# Fitting a minibinder to a bacterial phospholipase

This site poses a problem of shape: how to cover a mostly nonpolar surface that offers aromatic rings and small side chains but no charged partners. It belongs to a phospholipase from Pseudonocardiaceae, possibly one domain of a larger protein. All structures and outcomes here were computed, and none was measured in an experiment.

Target sequence: MLIGKSTRESDVPNLLKRASVLSASALTAIVLGTGTAHAALTPAQLASVTDDYSFSKSLSQFNSIRDNRPYADQLDWSSDACSWSPDKPFGFDFKPACHRHDFGYRNNKRQGRWNADKKLRVDDKFKADMYSICGGNIACKGTANVYYAAVRKWGT

Starting binder, 64 residues: MTLREFAEMQAKDFGLNEEDLEEVIEILYELEPSDEDFDYEAKAPEYPEKFLEAYLEWKHRKKQ

The two are predicted to dock like this:
């Protein structure tokens, strides 16, 4: 009598389903990460995307992309904005530029691509982004120049 | 105008107490080349962003 075998048809199907479920369980474990619905970027692709978002996109394009947090399992979208700045000394809001500046610092560091030349590029883009917020406003540009000097001196 | 007058005017919305404001004034003098002697009555810079520059320097030093 195959008691442990045939009388356990549920056991045998469970074993077969366990093998199939191992495939489905692996699939389920992957699905638990909701971001696993997309292929992971290679390091070269990730660097290219990081540079595209940091330097090639307009500021408005960057922040529209940031609203969706693409590749969040590989890109650091965190930001403390301009938390080192006073609240409203002159009423100018550089948060959109600060978000991209944080993105450039954090992701280049994560990728092992951080150096003085990259810092300069990221900081220069920050100045350009603030200027784009200012338009023709001279007081705004003066404030932006002070922010640029601060990140040049103390940004790490 | 004097460094103190300038700093008091610029600082209205910065939320600084008097001690912190005086520390920012000292930094404002350090950042602007002038006579050798520090004095609250020394000549102030013309542009509001110079106060912001001193303030950010002061905040950075506080985080050290």
């Amino acid at each position: 009598m195959l008691i442990g075998k045939s009388t356990r048809e549920s056991d045998v199907p469970n074993l077969l389903k366990r093998a199939s479920v191992l495939s489905a369980s692996a699939l389920t474990a992957i699905v638990l990460g909701t971001g696993t619905a997309h292929a992971a970027l290679t390091p070269a692709q990730l660097a290219s995307v990081t540079d595209d978002y940091s330097f090639s996109k307009s500021l408005s394009q960057f922040n529209s992309i940031r609203d969706n947090r693409p590749y969040a399992d590989q890109l650091d979208w965190s930001s403390d904005a301009c938390s080192w700045s006073p609240d409203k000394p002159f009423g100018f809001d550089f948060k959109p530029a600060c978000h991209r500046h944080d993105f450039g610092y954090r992701n280049n560091k994560r990728q092992g691509r951080w150096n003085a030349d990259k810092k300069l590029r990221v900081d220069d883009k920050f100045k350009a982004d603030m200027y784009s917020i200012c338009g023709g406003n001279i007081a705004c540009k003066g404030t932006a120049n002070v922010y640029y000097a601060a990140v040049r001196k103390w940004g790490t | 105008m004097t460094l103190r007058e300038f700093a008091e005017m610029q600082a209205k919305d910065f939320g600084l107490n008097e001690e912190d404001l005086e520390e920012v004034i000292e930094i404002l003098y350090e950042l602007e080349p002038s006579d050798e002697d520090f004095d609250y009555e020394a000549k102030a810079p013309e542009y509001p962003e110079k106060f912001l520059e001193a303030y950010l320097e002061w905040k950075h030093r506080k985080k050290q």

On the target, a loop carrying W84, S85, P86 and F90 lay beside a helix carrying G142, V146, Y147 and W154. The binder faced both with helix 3, while its helix 1 reached the loop. Each candidate was made from the running best, initially the starting binder, and compared with it.

## 1. P45I

Binder P45, in helix 3, had no consistent contact with the target. With isoleucine there, the modelled interface deteriorated. The candidate had no reliable pose, leaving the loss unexplained, and was dropped.

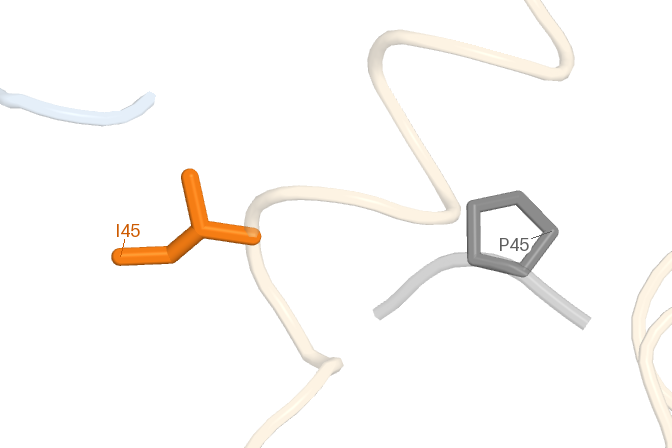
P45I laid onto the earlier pose, with the old side chain gray and the new one orange; target residues, blue in close-ups, are too distant to appear. Here and below, any dashes link polar atoms that lie close in one sampled model; some don't hold up in repeat predictions, and the text doesn't count them.

## 2. E49D + L52F + Y55F

In helix 3, binder E49 lay against target G142 and V146, L52 against F90, V146 and Y147, and Y55 against P86. The candidate was much less likely to bind, by the model, and was discarded without a dependable placement. A shorter acid, a bulkier side chain and a lost hydroxyl arrived together, so their effects could not be separated.

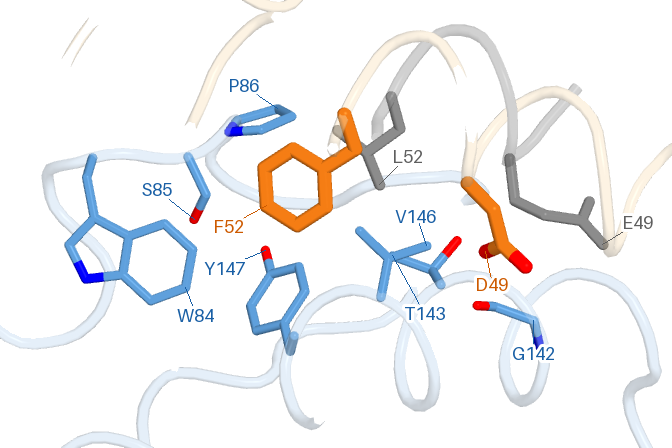
L52F and E49D near target P86, G142, V146 and Y147.

## 3. F14V

Binder F14, in helix 1, rested on target P86. Valine was predicted to diminish binding sharply, and F14 stayed. No clear pose emerged. Aromatic faces pair well with proline rings, and valine probably lacked the reach and flat surface to substitute.

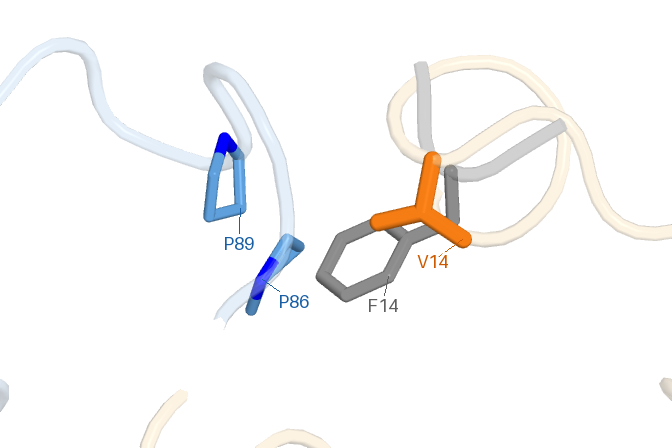
F14V laid onto the earlier pose, near target P86 and P89.

## 4. L52E + L56A

Binder L52 sat among target F90, V146 and Y147, while L56, a turn later, touched W84 and Y147. The modelled interface deteriorated severely, and both leucines were kept. The candidate could not be placed reliably. Burying a charge and removing nonpolar bulk could each have been costly.

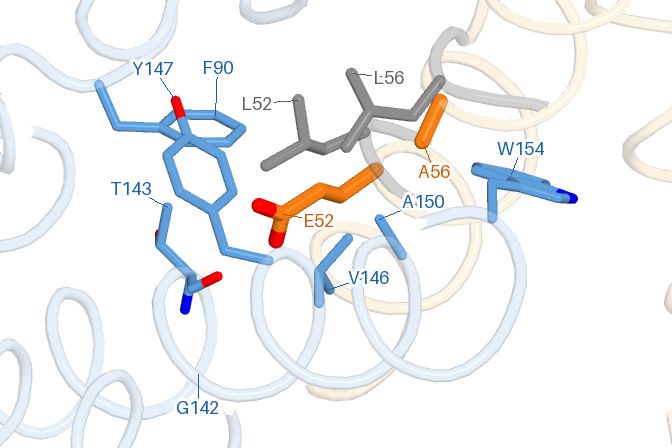
L52E and L56A laid onto the earlier pose, near target F90, V146, Y147 and W154.

## 5. E53Y + K59L

Binder E53 touched target V146, and K59, further along helix 3, only grazed S83, W84 and S85. These changes were expected to hurt and were not adopted. With the pose uncertain, the cause was unclear, but extra hydrophobic surface was evidently not enough.

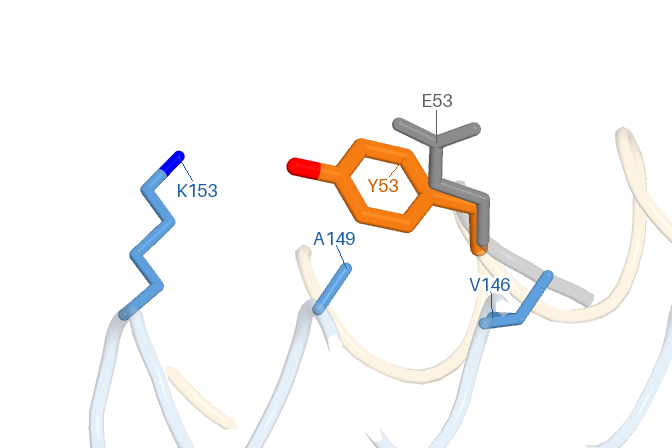
E53Y near target V146, A149 and K153.

## 6. Q10Y

Binder Q10, in helix 1, made only glancing contact with target F90. The modelled interface improved, and this candidate became the running best. Y10 settled against F90, probably because a ring covers a phenylalanine better than a polar amide does. Elsewhere, binder L52 picked up target P89.

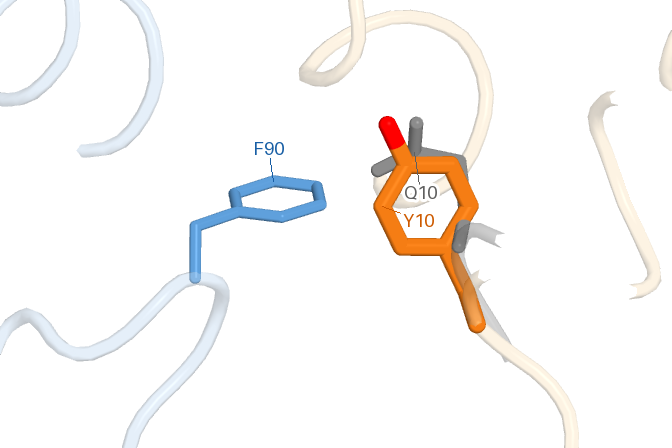
Q10Y beside target F90, with the old binder laid onto the new pose.

## 7. D13W + L56H + K63I

Binder D13 in helix 1 and K63 in helix 3 had no lasting target contacts, while L56 now lay against W84 and S85. Predicted binding fell steeply, and the candidate, lacking a credible pose, was set aside. Polar histidine in place of a contacting leucine was a plausible cause, though not an isolated one.

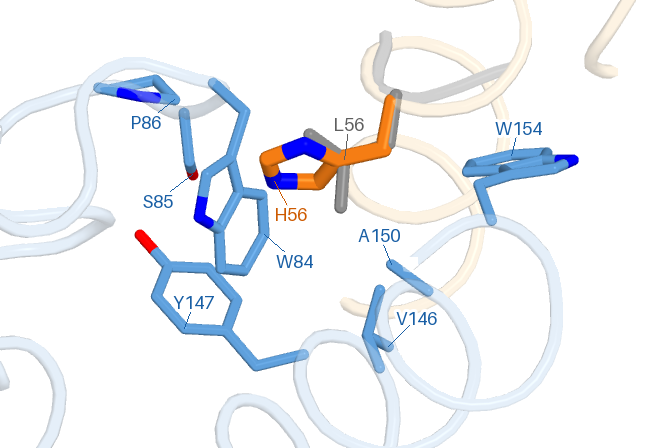
L56H laid onto the earlier pose, near target W84, S85, Y147 and W154.

## 8. F14N + K59M

Binder F14 now spanned target P86 and F90, and K59 still skimmed S83 through S85. By the model, this candidate was far less likely to bind, so neither change was kept. Its placement was unresolved. Small, polar asparagine probably covered those rings poorly, although K59M may have contributed.

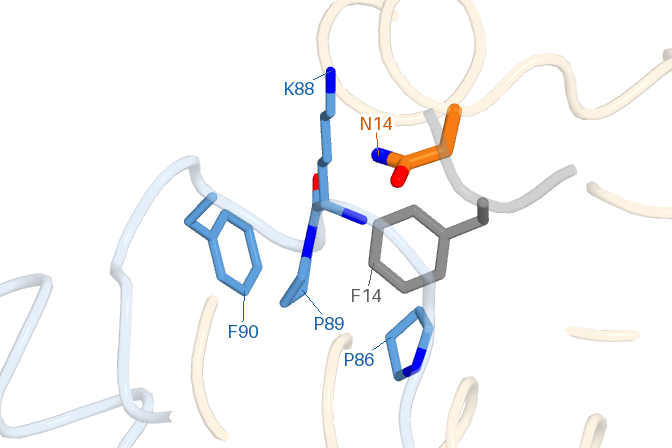
F14N near target P86, K88, P89 and F90.

## 9. F14V

This change was repeated with Y10 present and binder F14 touching target P86 and F90. It was again expected to hurt badly and was rejected. No trustworthy pose formed, suggesting that Y10 could not make up for the missing ring.

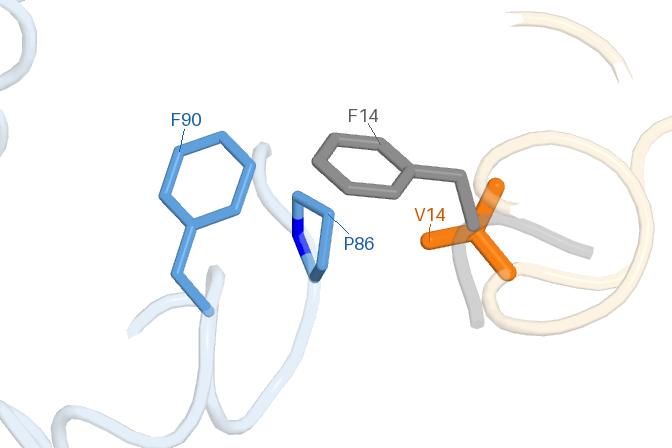
F14V laid onto the earlier pose, near target P86 and F90.

## 10. E49D + E57R

Binder E49 lay over target G142 and V146, and E57, also in helix 3, met W154. The modelled interface deteriorated greatly, leaving the running best in place. Without a firm pose, the shortening at 49 could not be disentangled from the charge reversal at 57.

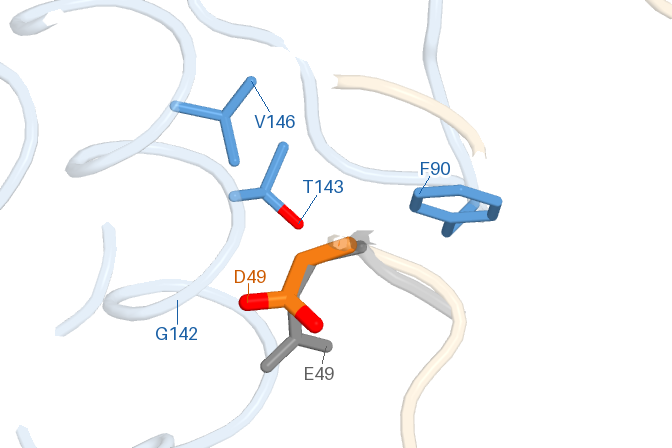
E49D near target F90, G142, T143 and V146.

## 11. E49D

Here only binder E49, the contact for target G142 and V146, was changed. Aspartate was predicted to diminish binding drastically, gave no reliable placement and was dropped. The charge was unchanged, so glutamate's extra methylene probably mattered, through nonpolar contact or greater helix stability. This change alone could account for the losses in candidates 2 and 10, leaving their other changes unjudged.

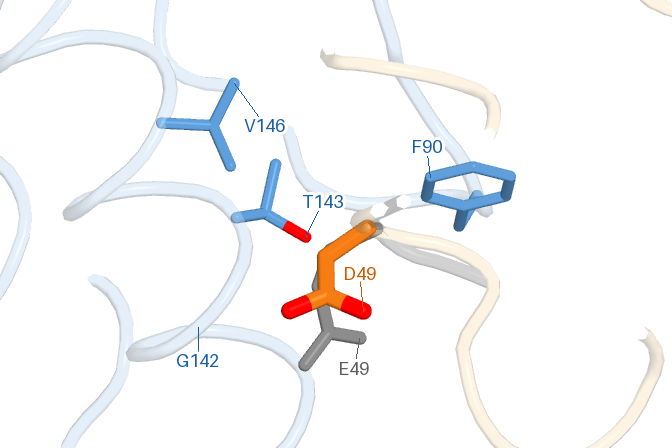
E49D alone, near target F90, G142, T143 and V146.

## 12. Y55M + K59N + K63Y

Binder Y55 leaned on target P86, K59 brushed S83 through S85, and K63 had no regular partner. The model made this candidate much less likely to bind, and it went no further. Its pose was indeterminate. Losing a ring against P86 may have mattered, but Y55M was never tested alone.

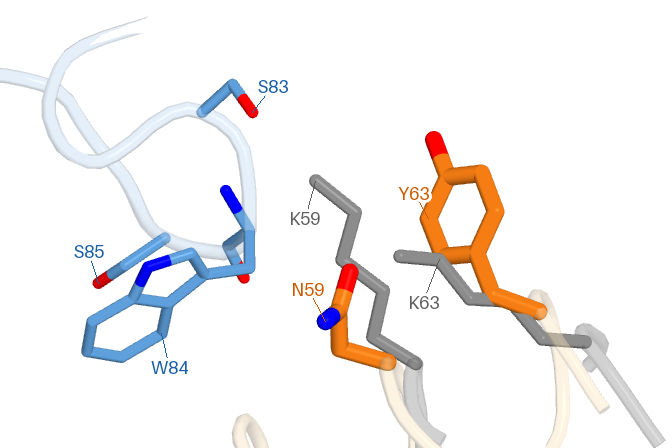
K59N and K63Y laid onto the earlier pose, near target S83, W84 and S85.

## 13. Y10W

Binder Y10 rested against target F90. Tryptophan was expected to hurt greatly, so tyrosine remained. The candidate found no convincing pose. Being aromatic was apparently insufficient, and the wider indole may not have fitted.

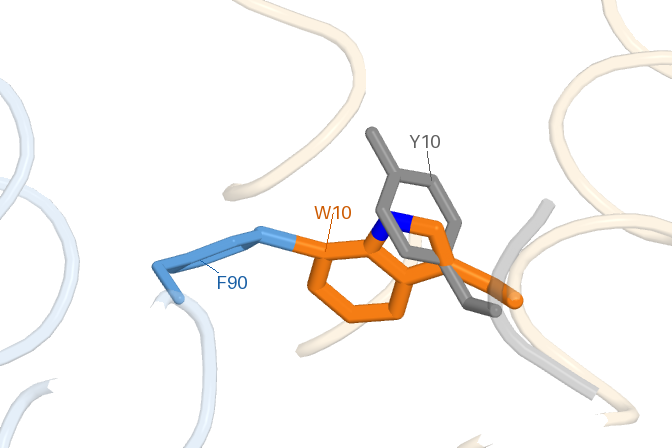
Y10W beside target F90.

## 14. F14W

Binder F14 covered target P86 and F90. With tryptophan, the modelled interface deteriorated, and phenylalanine was retained. W14 kept those partners and also reached P89, so the contacts did not explain the loss. Since valine also fared worse, the position seemed to favor phenylalanine's particular size and shape.

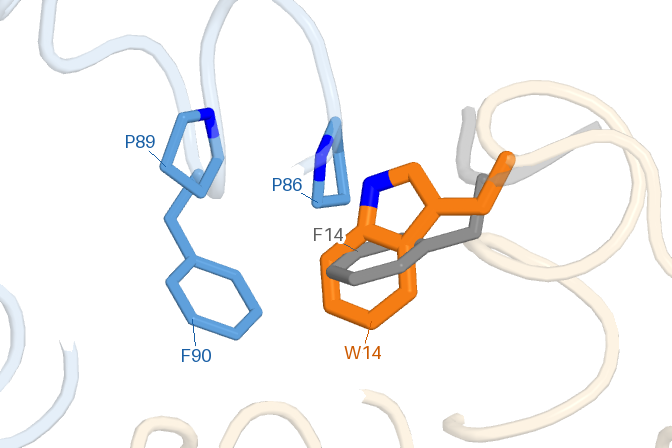
F14W near target P86, P89 and F90.

## 15. P45I + P48E

Early in helix 3, binder P45 still had no consistent partner, and P48 touched target F90. The pair was predicted to boost binding greatly and entered the running best. I45 reached target A139, and E48 kept the F90 contact. Binder L52 gained T143 and lost P89, while E53 left V146.

Replacing both prolines may have let the helix seat differently. P45I had hurt on its own, but before Y10 was present, and P48E was never tried alone, so neither change could take the credit.

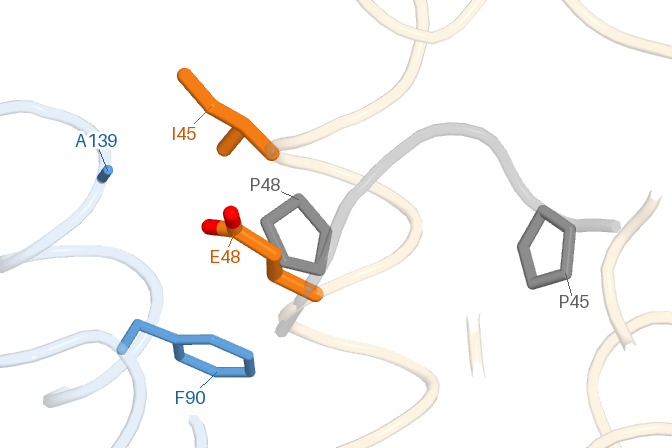
P48E and P45I near target F90 and A139.

## 16. E18K + E48R + K63S

Binder E48 touched target F90, whereas E18 in helix 2 and K63 had no persistent contacts. This candidate was more likely to bind, by the model, and became the running best. R48 stayed on F90, and K18 and S63 remained without steady partners. Arginine can lie favorably against an aromatic ring, but the shift in overall charge might also have helped, and no change was isolated.

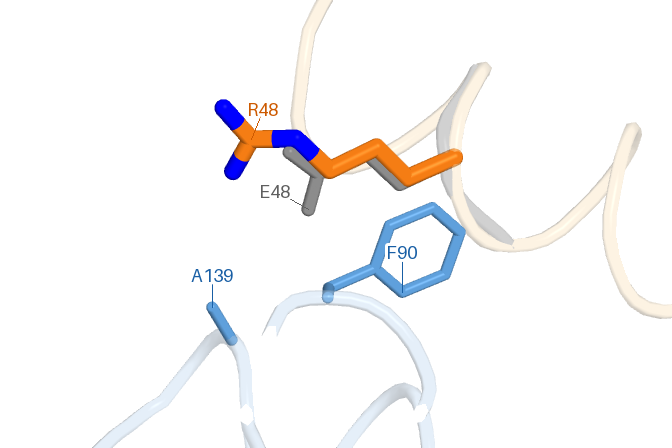
E48R near target F90 and A139.

## 17. L56M

Binder L56 lay against target W84 and S85. Methionine left predicted binding about the same, so leucine stayed. M56 additionally reached V146, Y147 and W154. Its flexibility may have offset the benefit of that wider reach.

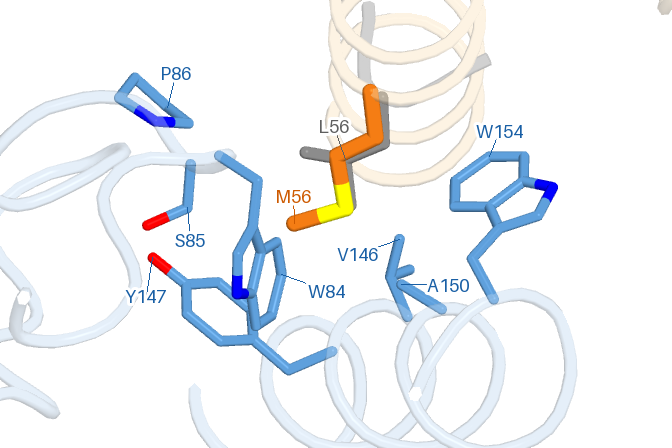
L56M among target W84, S85, V146, Y147 and W154.

## What the predictions favor

The best design overall was candidate 16, carrying Q10Y + E18K + P45I + P48R + K63S. Its modelled interface was confident and far better than the starting one.

Final binder: MTLREFAEMYAKDFGLNKEDLEEVIEILYELEPSDEDFDYEAKAIEYREKFLEAYLEWKHRKSQ

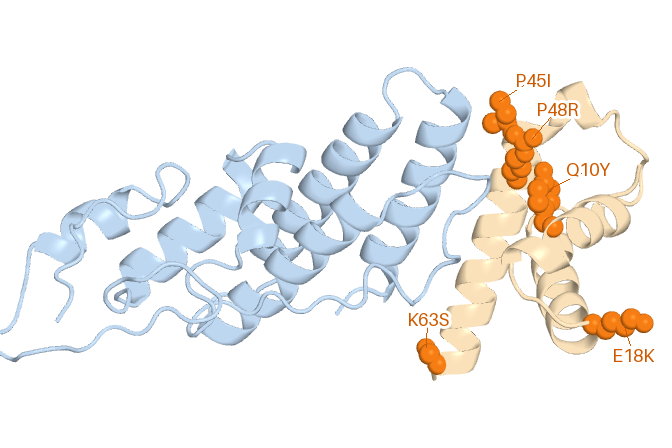
The final complex, with the target pale blue, the binder pale orange and side chains that differ from the start as orange spheres.

The predictions favor medium-sized rings against the target loop: binder Y10 on F90, and F14 across P86 and F90. Along the target helix, they favor glutamate at binder position 49, over G142 and V146. They also favor I45 on A139 together with a long side chain at 48 on F90, with arginine in the best design.

Binder L52 bridged the target's loop and helix, and position 56 accepted leucine or methionine beside W84. Binder Y55 on S85 and P86, K59 on W84, and E57 and H60 on W154 completed the interface. Apart from L56M, these positions were changed only in combinations or not at all, so their needs are less certain.

The predictions argue against tryptophan at 10 or 14, valine at 14 and aspartate at 49, and more tentatively against polar or small residues in place of the leucines at 52 and 56. They favor close fit over added bulk, since touching more of the target did not by itself improve a design.